# Nanobody recognition of a UspA domain

A surface that mixes nonpolar patches with charged side chains poses a chemical problem: a binder must cover the former without stranding the latter away from water. The target here, a UspA domain-containing protein from unclassified Acidobacteriota, presents such a surface across a loop, a strand and a helical stretch. The binder is a nanobody of 113 residues. All structures are computed, and each verdict on whether binding rises, falls or holds comes from calculation rather than measurement.

Target sequence: MKKAPKKILVSLKQASDAGELINLARHVAAPGARITALHVVEVPAATPLGAEDRALDAPAEAVERAVKKLARKHRGVKIAVRLLRARHAGKAIADELKEGKFDLAVMSYHHKRSLAELLLGTTASYLAKHAPCRLLMSVPPRR

Starting nanobody: EVQLVESGGGVVQPGGSLRLSCVASRIAVSTLDVAWYRQTPGNQRDWLATIYSSGALDYADSVKGRFTVSRDNAKNTVYLQMNSLRPEDTALYYCRDIHSVYWGQGTLVTVSS

This is the structural model for those sequences.
């Protein structure tokens, strides 16, 4: 039997995902597990990667606030937040999973954004192919 | 957890020089892409220069020829050398890993006669 994960990365696209995804991570976590909630600020090619941009950074601040609130609520599990700027969210998440030696990645899958992307979103499809550990996708009901 | 700490700010006369330090802890600075910024009250931080982990350099037009970024891996430090300083260079200066969203406390530079 495979052991319950001890080091879990929760990939958060937005603050509203935090409650559900962190609860999923808590339910599968081993006793004493550490949960890192990661949000990637995806900086478009036209913007210098290092440039401060309030429109890009404000959603990250909201994610951070939501995760910190949940961490205070669930003191039995170590929950931390990490914010990261990158050109490609999927690659950044895969690199974090590898470098941090995570046992499990948890993310939300959103079905489609356009007809050209009928299968998986860009981040979900990248991680399905390249994640160095087990991936758990929360798939909301189709509508 | 990576931390970059700014220091070396102070008061300097116009035309003077000052060297700022950005000291890394818990990770080798050579693995980071480190940028310098400055901020005046009420404004976003302006990007000034980047030294990439590869050693490549990039400068904002506003500081080309006056400011130089360098790295000393043995001291785990990135430097910003500021020459020919002007009153307009008065600001709070920051360094940051360009992939981070977090800011340090900054170091204050005042150019005044």
């Amino acid at each position: 039997m495979k052991k319950a994960p001890k080091k879990i990365l929760v990939s958060l696209k937005q603050a509203s995902d935090a409650g559900e995804l962190i609860n999923l991570a808590r339910h599968v976590a081993a006793p004493g597990a550490r949960i890192t909630a990661l949000h990637v600020v995806e900086v478009p090619a036209a913007t210098p990667l290092g440039a401060e941009d309030r429109a890009l950074d404000a959603p990250a601040e909201a994610v951070e606030r939501a995760v910190k609130k949940l961490a205070r609520k669930h003191r039995g599990v170590k929950i931390a937040v990490r914010l990261l700027r990158a050109r490609h969210a999927g690659k950044a998440i895969a690199d974090e999973l590898k470098e941090g030696k995570f046992d499990l990645a948890v993310m939300s899958y959103h079905h489609k954004r356009s007809l050209a992307e009928l299968l998986l979103g860009t981040t979900a499809s990248y991680l399905a192919k390249h994640a160095p550990c087990r991936l758990l996708m929360s798939v909301p009901p189709r509508r | 957890e990576v931390q970059l700490v700014e220091s070396g700010g102070g008061v300097v006369q116009p035309g003077g020089s000052l060297r700022l330090s950005c000291v890394a802890s818990r990770i080798a600075v050579s693995t980071l892409d480190v940028a310098w910024y400055r901020q005046t009250p009420g404004n976003q931080r302006d990007w000034l220069a980047t030294i990439y982990s590869s050693g490549a350099l990039d400068y904002a037009d506003s500081v080309k020829g006056r400011f130089t970024v360098s790295r000393d891996n043995a001291k785990n430090t990135v430097y910003l050398q500021m020459n020919s300083l002007r009153p307009e260079d008065t600001a709070l200066y920051y360094c940051r890993d360009i992939h981070s969203v977090y800011w340090g406390q900054g170091t204050l530079v005042t150019v005044s006669s």

Residues are numbered sequentially along each chain, not by an antibody scheme. At the start, the binder's framework residue Tyr37 hydrogen bonds to the backbone of target Gly50, and its Arg45 forms a salt bridge with target Glu52. The binder's CDR3 loop reaches from Leu49 and Gly50 in the target loop to Leu83 and Arg85 on the strand. Each candidate is built on, and compared with, the best design so far.

## CDR3 and CDR2 at the helix and loop

Applied to the starting binder, valine 101 to phenylalanine is predicted to be detrimental to binding. Val101, in CDR3, rests against target Leu83 and Arg85. The larger ring leaves the complex without a reliable pose, so its contacts cannot be assigned, and the mutation is set aside.

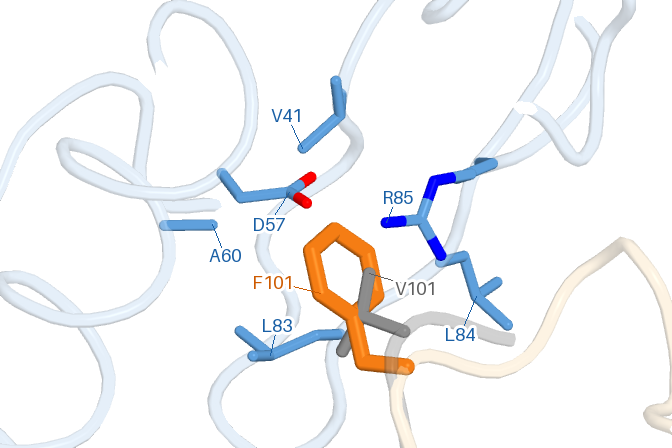
Valine 101 to phenylalanine near target Leu83 and Arg85, with the old side chain gray, the new one orange and target residues blue. Only one of the repeated predictions is pictured each time, with dashes for its possible hydrogen bonds; the text goes by what most predictions agree on, which may be fewer bonds.

When aspartate 58 to threonine accompanies valine 101 to phenylalanine, binding is expected to decrease relative to the starting design. Binder Asp58, in CDR2, has no stable contact to lose, and the pose is again uncertain. Threonine evidently does not rescue the ring at 101.

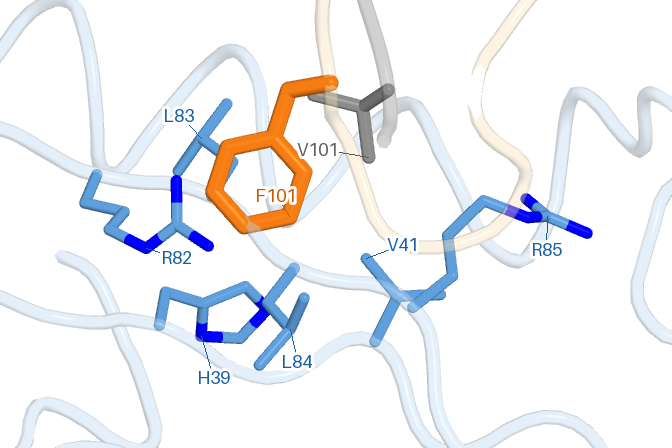
Valine 101 to phenylalanine in the double mutant, overlaid on the earlier pose near target Leu83, Leu84 and Arg85.

Introduced together, tyrosine 52 to phenylalanine and valine 101 to phenylalanine are a large predicted improvement. In CDR2, Tyr52 had no lasting contact, whereas Phe52 packs against target Leu49. Phe101 keeps Leu83 and exchanges Arg85 for the helical residues Asp57, Ala60 and Glu61. The framework contacts shift too: binder Trp47 settles onto target Pro48, Gly50 and Ala51, while binder Gln44 releases Arg54 and Arg45 loses its backbone hydrogen bond to Glu52.

Since Phe101 alone was unfavorable, removing the hydroxyl at 52 makes the difference, perhaps by letting a wholly nonpolar ring approach the leucine. Phe52 is not tested alone, and both mutations are carried forward.

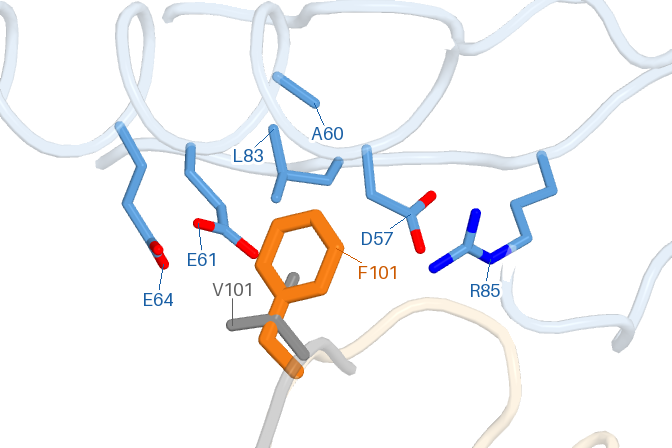
Valine 101 to phenylalanine among target Asp57, Ala60, Glu61 and Leu83, with the old binder laid onto the new pose.

## Around target Leu49, Gly50 and Arg85

In CDR3, isoleucine 98 to threonine with serine 100 to aspartate is predicted to be strongly detrimental. Binder Ile98 covers target Leu49 and Gly50 and hydrogen bonds through its backbone to Arg85, while Ser100 makes no steady contact. No dependable pose remains. Lost nonpolar surface or the added charge could be responsible, and the pair does not distinguish them.

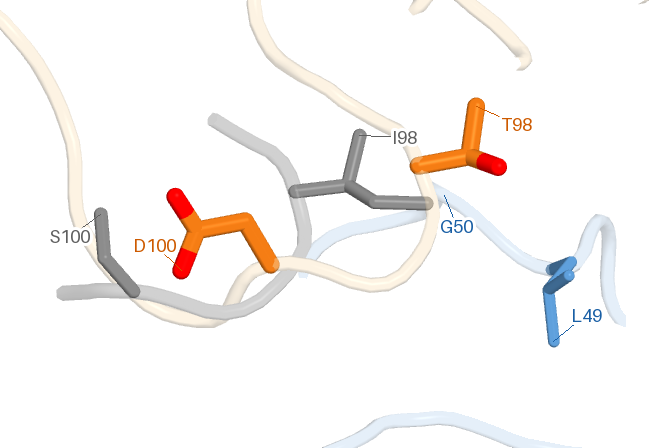
Isoleucine 98 to threonine and serine 100 to aspartate, with target Leu49 and Gly50.

With phenylalanine 52 to tryptophan, binding is expected to fall sharply below that of the best design so far. Binder Phe52 lies against target Leu49, but the tryptophan candidate cannot be placed with confidence. Taken with the tyrosine result, this suggests little tolerance for extra bulk or a polar group on the ring.

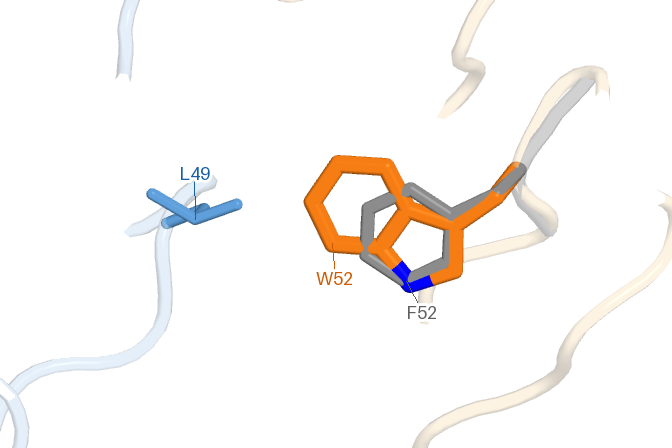
Phenylalanine 52 to tryptophan, overlaid on the earlier pose beside target Leu49.

Arginine 96 to histidine is a predicted setback for binding. Arg96, at the base of CDR3, sits near the like charge of target Arg85; histidine removes that pairing and makes no stable contact itself. Binder Ile98 gains packing against Arg85, and Phe101 moves from target Asp57 and Glu61 toward Glu64 and Val81. Relieving the apparent repulsion is therefore not sufficient.

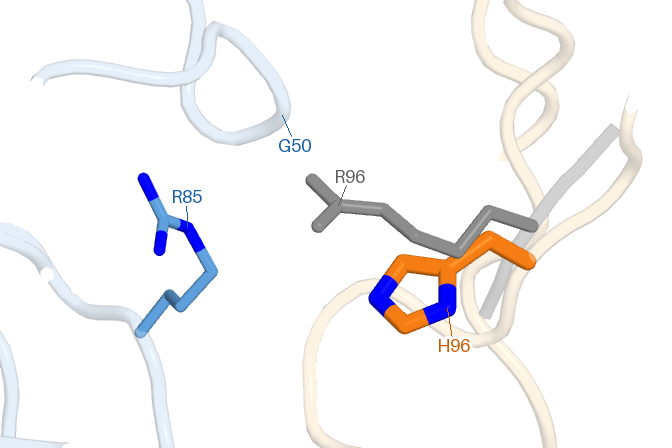
Arginine 96 to histidine near target Gly50 and Arg85.

Combining isoleucine 98 to lysine with phenylalanine 101 to tryptophan is predicted to be highly detrimental. The binder's contacts with the loop at 98 and with the helix and Leu83 at 101 give way to an unresolved pose. A charge over Leu49 and an oversized ring are both plausible, inseparable causes.

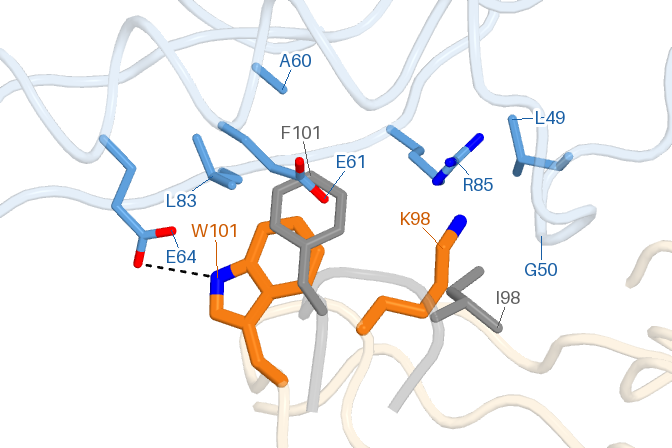
Isoleucine 98 to lysine and phenylalanine 101 to tryptophan, with target Leu49, Gly50, Glu61 and Leu83.

Once arginine 96 to lysine is considered, binding is expected to increase. Lys96 makes no steady target contact, and the close approach to the charge of Arg85 disappears. Binder Trp103 gains packing on target Glu52, while Ile98 trades its backbone hydrogen bond to Arg85 for packing. Histidine also removed the charge pairing, so lysine may additionally preserve something the binder needs, such as a flexible, positively charged side chain. Lys96 joins the best design so far.

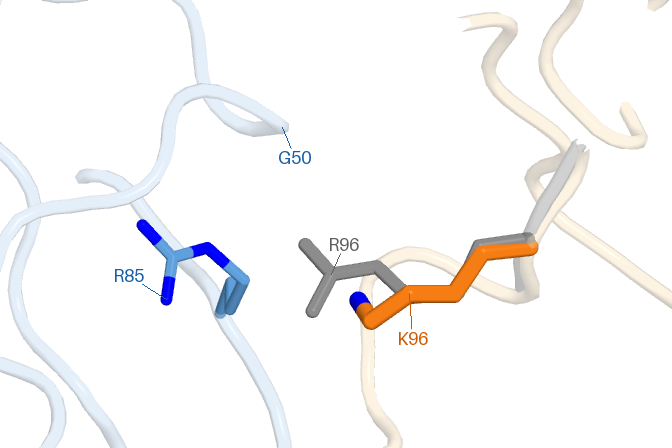
Arginine 96 to lysine near target Gly50 and Arg85.

Isoleucine 98 to tryptophan is a major setback for predicted binding. Binder Ile98 now fits against target Leu49, Gly50 and Arg85, and its replacement yields no trustworthy pose. Hydrophobicity alone seems insufficient, presumably because the indole is too large for this space.

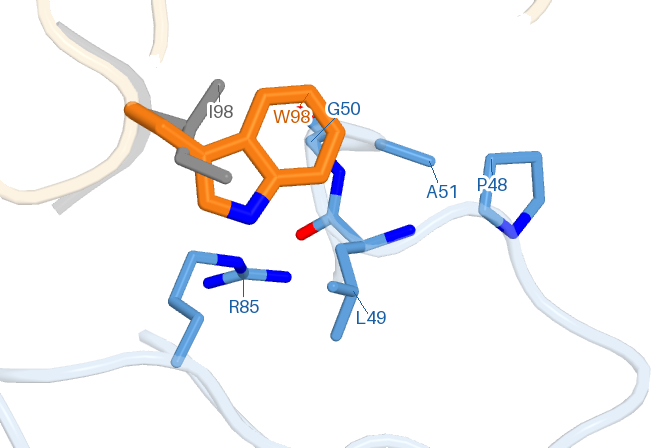
Isoleucine 98 to tryptophan, overlaid on the earlier pose near target Leu49, Gly50 and Arg85.

Isoleucine 98 to glutamine is likewise predicted to be very detrimental. Glutamine is nearer in size, but offers an amide where the binder had hydrocarbon against Leu49 and Gly50, and the pose becomes uncertain. The position appears to need both nonpolar character and a compact shape.

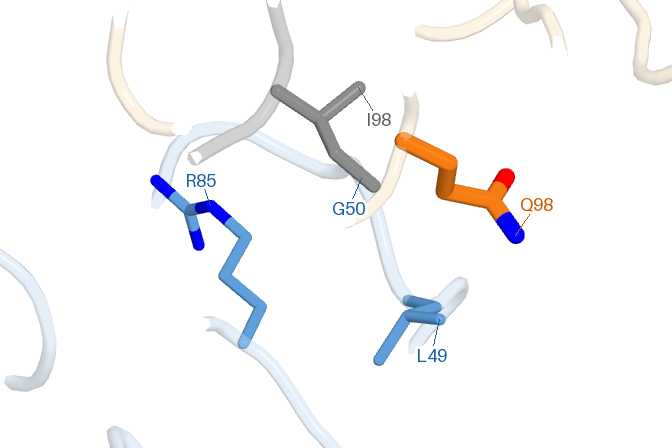
Isoleucine 98 to glutamine beside target Leu49, Gly50 and Arg85.

## The Pro48 rim, the strand and the helix face

After aspartate 58 to tyrosine, binding is expected to drop steeply. Binder Asp58 only grazes target Pro48. Although aromatic rings often stack well on proline, this candidate has no reliable pose, and so slight an original contact does not explain the loss.

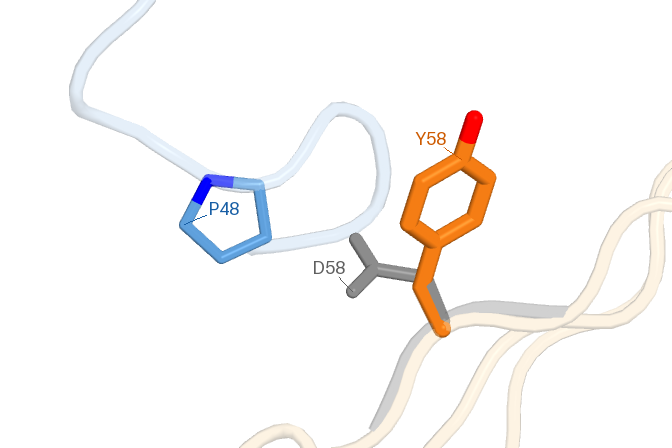
Aspartate 58 to tyrosine, overlaid on the earlier pose beside target Pro48.

Histidine 99 to valine is a severe predicted setback. His99, in CDR3, lies along target Leu84 and Arg85 and hydrogen bonds to the Arg85 backbone. The short valine side chain can neither form such a bond nor reproduce the ring's shape, which may be why no clear pose emerges.

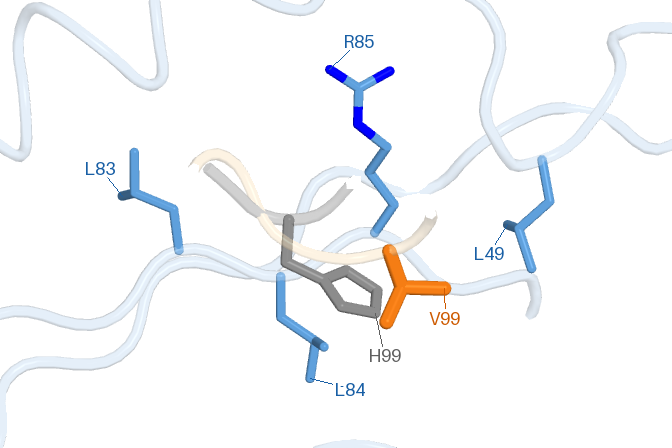
Histidine 99 to valine near target Leu84 and Arg85.

Pairing histidine 99 to valine with phenylalanine 101 to glutamine is predicted to be strongly detrimental. The mutations alter the binder's contacts with both strand and helix, and the complex is again poorly defined. Because Val99 is already damaging alone, little can be inferred about Gln101.

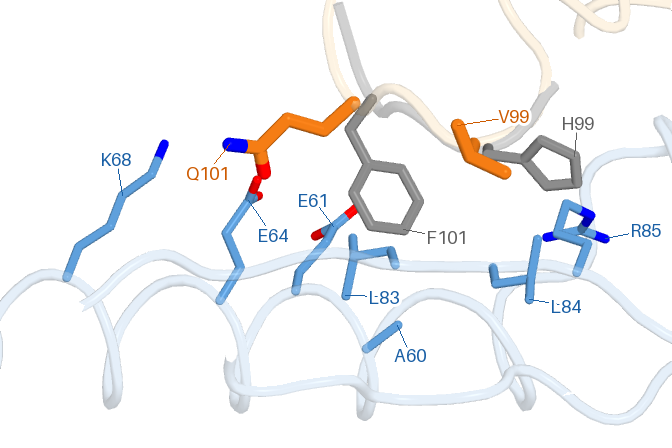
Histidine 99 to valine and phenylalanine 101 to glutamine, overlaid on the earlier pose near target Ala60, Leu83, Leu84 and Arg85.

With phenylalanine 101 to lysine, binding is expected to decrease greatly. Binder Lys101 packs against target Glu64 and forms a salt bridge with it, but also approaches the positive Lys68 and gives up the ring's contacts with Asp57, Ala60, Glu61 and Leu83. An exposed ion pair apparently cannot repay that lost packing, despite the acidic surroundings.

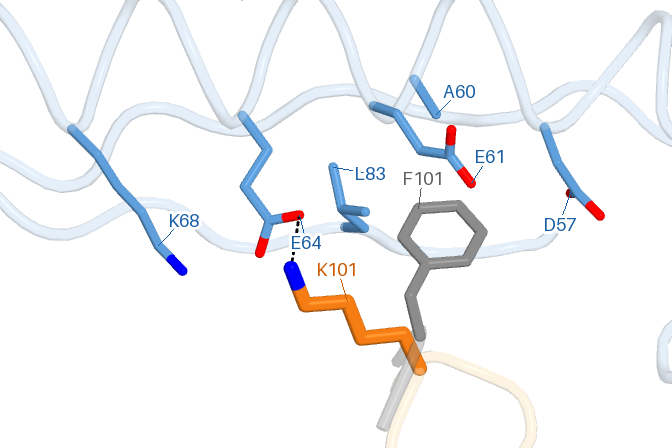
Phenylalanine 101 to lysine among target Ala60, Glu64, Lys68 and Leu83.

Aspartate 58 to leucine is a large predicted setback. The binder's glancing contact with target Pro48 is replaced by an indeterminate pose. Leucine, like tyrosine, removes the negative charge, hinting that the carboxylate matters in a way the direct contacts do not reveal.

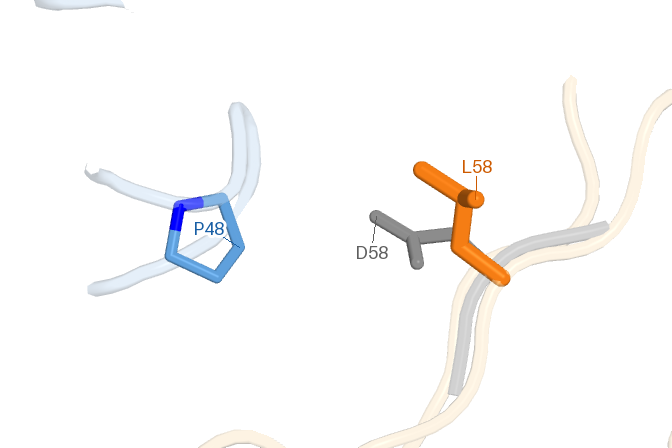
Aspartate 58 to leucine, overlaid on the earlier pose beside target Pro48.

Histidine 99 to glutamine is predicted to be markedly detrimental. Binder Gln99 nevertheless keeps both the packing on target Leu84 and Arg85 and the hydrogen bond to the Arg85 backbone. The differences lie elsewhere: binder Trp47 leaves Gly50, Phe52 leaves Leu49, Ile98 stops packing on Arg85, and Lys96 nears that arginine's charge. Regained backbone hydrogen bonds from binder Arg45 to Glu52 and Ile98 to Arg85 do not compensate. The histidine ring may thus help position the wider interface.

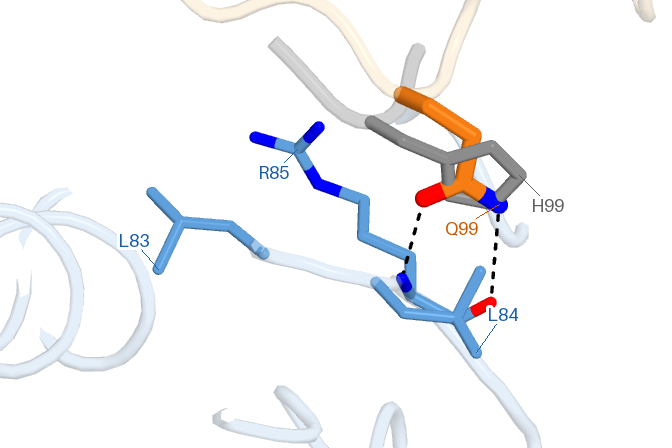
Histidine 99 to glutamine along target Leu83, Leu84 and Arg85.

Given aspartate 58 to glutamate, binding is expected to stay about level with the best design so far. The longer binder side chain packs on target Pro48, which aspartate only brushed, with no clear benefit. This tolerance supports the inference that charge matters more here than packing. Asp58 is retained.

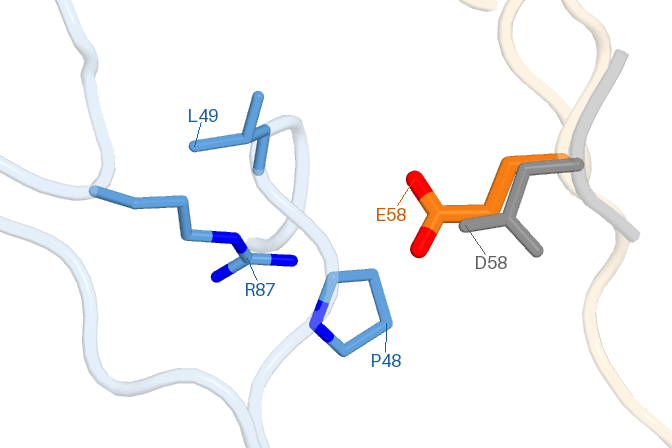
Aspartate 58 to glutamate near target Pro48, Leu49 and Arg87.

Phenylalanine 101 to leucine is a predicted improvement for binding. Binder Leu101 keeps target Ala60, Glu61 and Leu83 and exchanges Asp57 for Glu64, while Ile98 loses its packing on Arg85. A branched aliphatic group may fit more easily than a ring among the alanine, the leucine and the hydrocarbon stems of the glutamates. The mutation is kept.

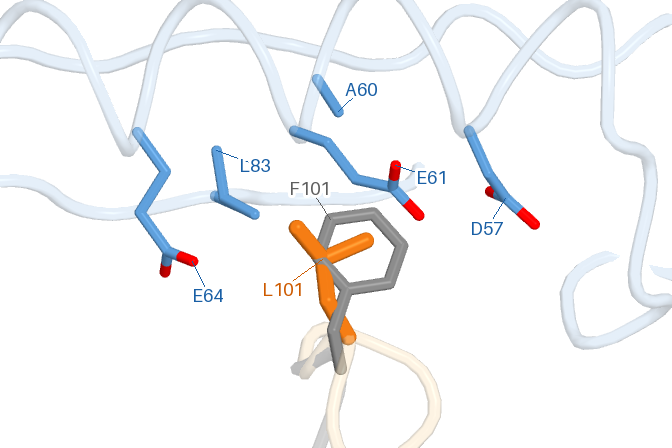
Phenylalanine 101 to leucine among target Ala60, Glu61, Glu64 and Leu83.

## The assembled interface

The best design overall carries tyrosine 52 to phenylalanine, arginine 96 to lysine and valine 101 to leucine. It is predicted to bind far better than the starting nanobody, with a confidently modelled interface.

Final nanobody: EVQLVESGGGVVQPGGSLRLSCVASRIAVSTLDVAWYRQTPGNQRDWLATIFSSGALDYADSVKGRFTVSRDNAKNTVYLQMNSLRPEDTALYYCKDIHSLYWGQGTLVTVSS

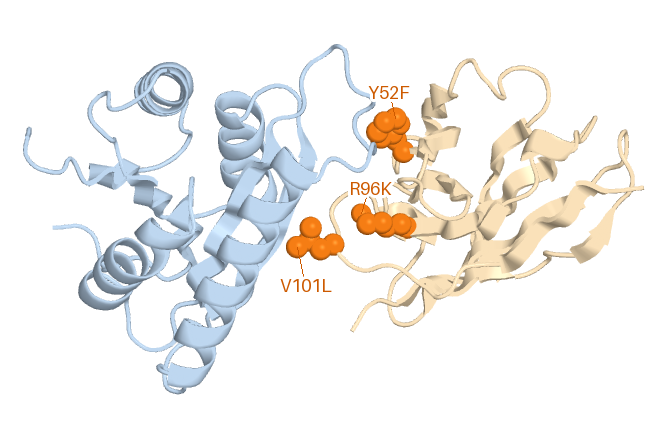
The final complex, with the target pale blue, the binder pale orange and side chains that differ from the start as orange spheres.

The predictions favor close nonpolar cover of the target loop from Pro48 to Ala51, supplied by binder Trp47, Phe52 and Ile98. Along the strand they favor histidine at 99, which combines packing with a hydrogen bond to the Arg85 backbone. Between the helix and Leu83, they favor a medium-sized hydrophobe at 101, with leucine the best tried.

Polar contacts surround this core, although none is tested by mutation: binder Tyr37 bonds to the Gly50 backbone, Tyr102 bonds to Lys68, and Arg45 pairs with Glu52, against which Trp103 also packs. At the margins, the predictions prefer lysine at binder position 96 and an acidic residue at 58. They disfavor tryptophan at 52 or 98, a polar replacement for Ile98, valine or glutamine at 99, hydrophobic residues at 58, and a salt bridge at 101 obtained at the cost of packing.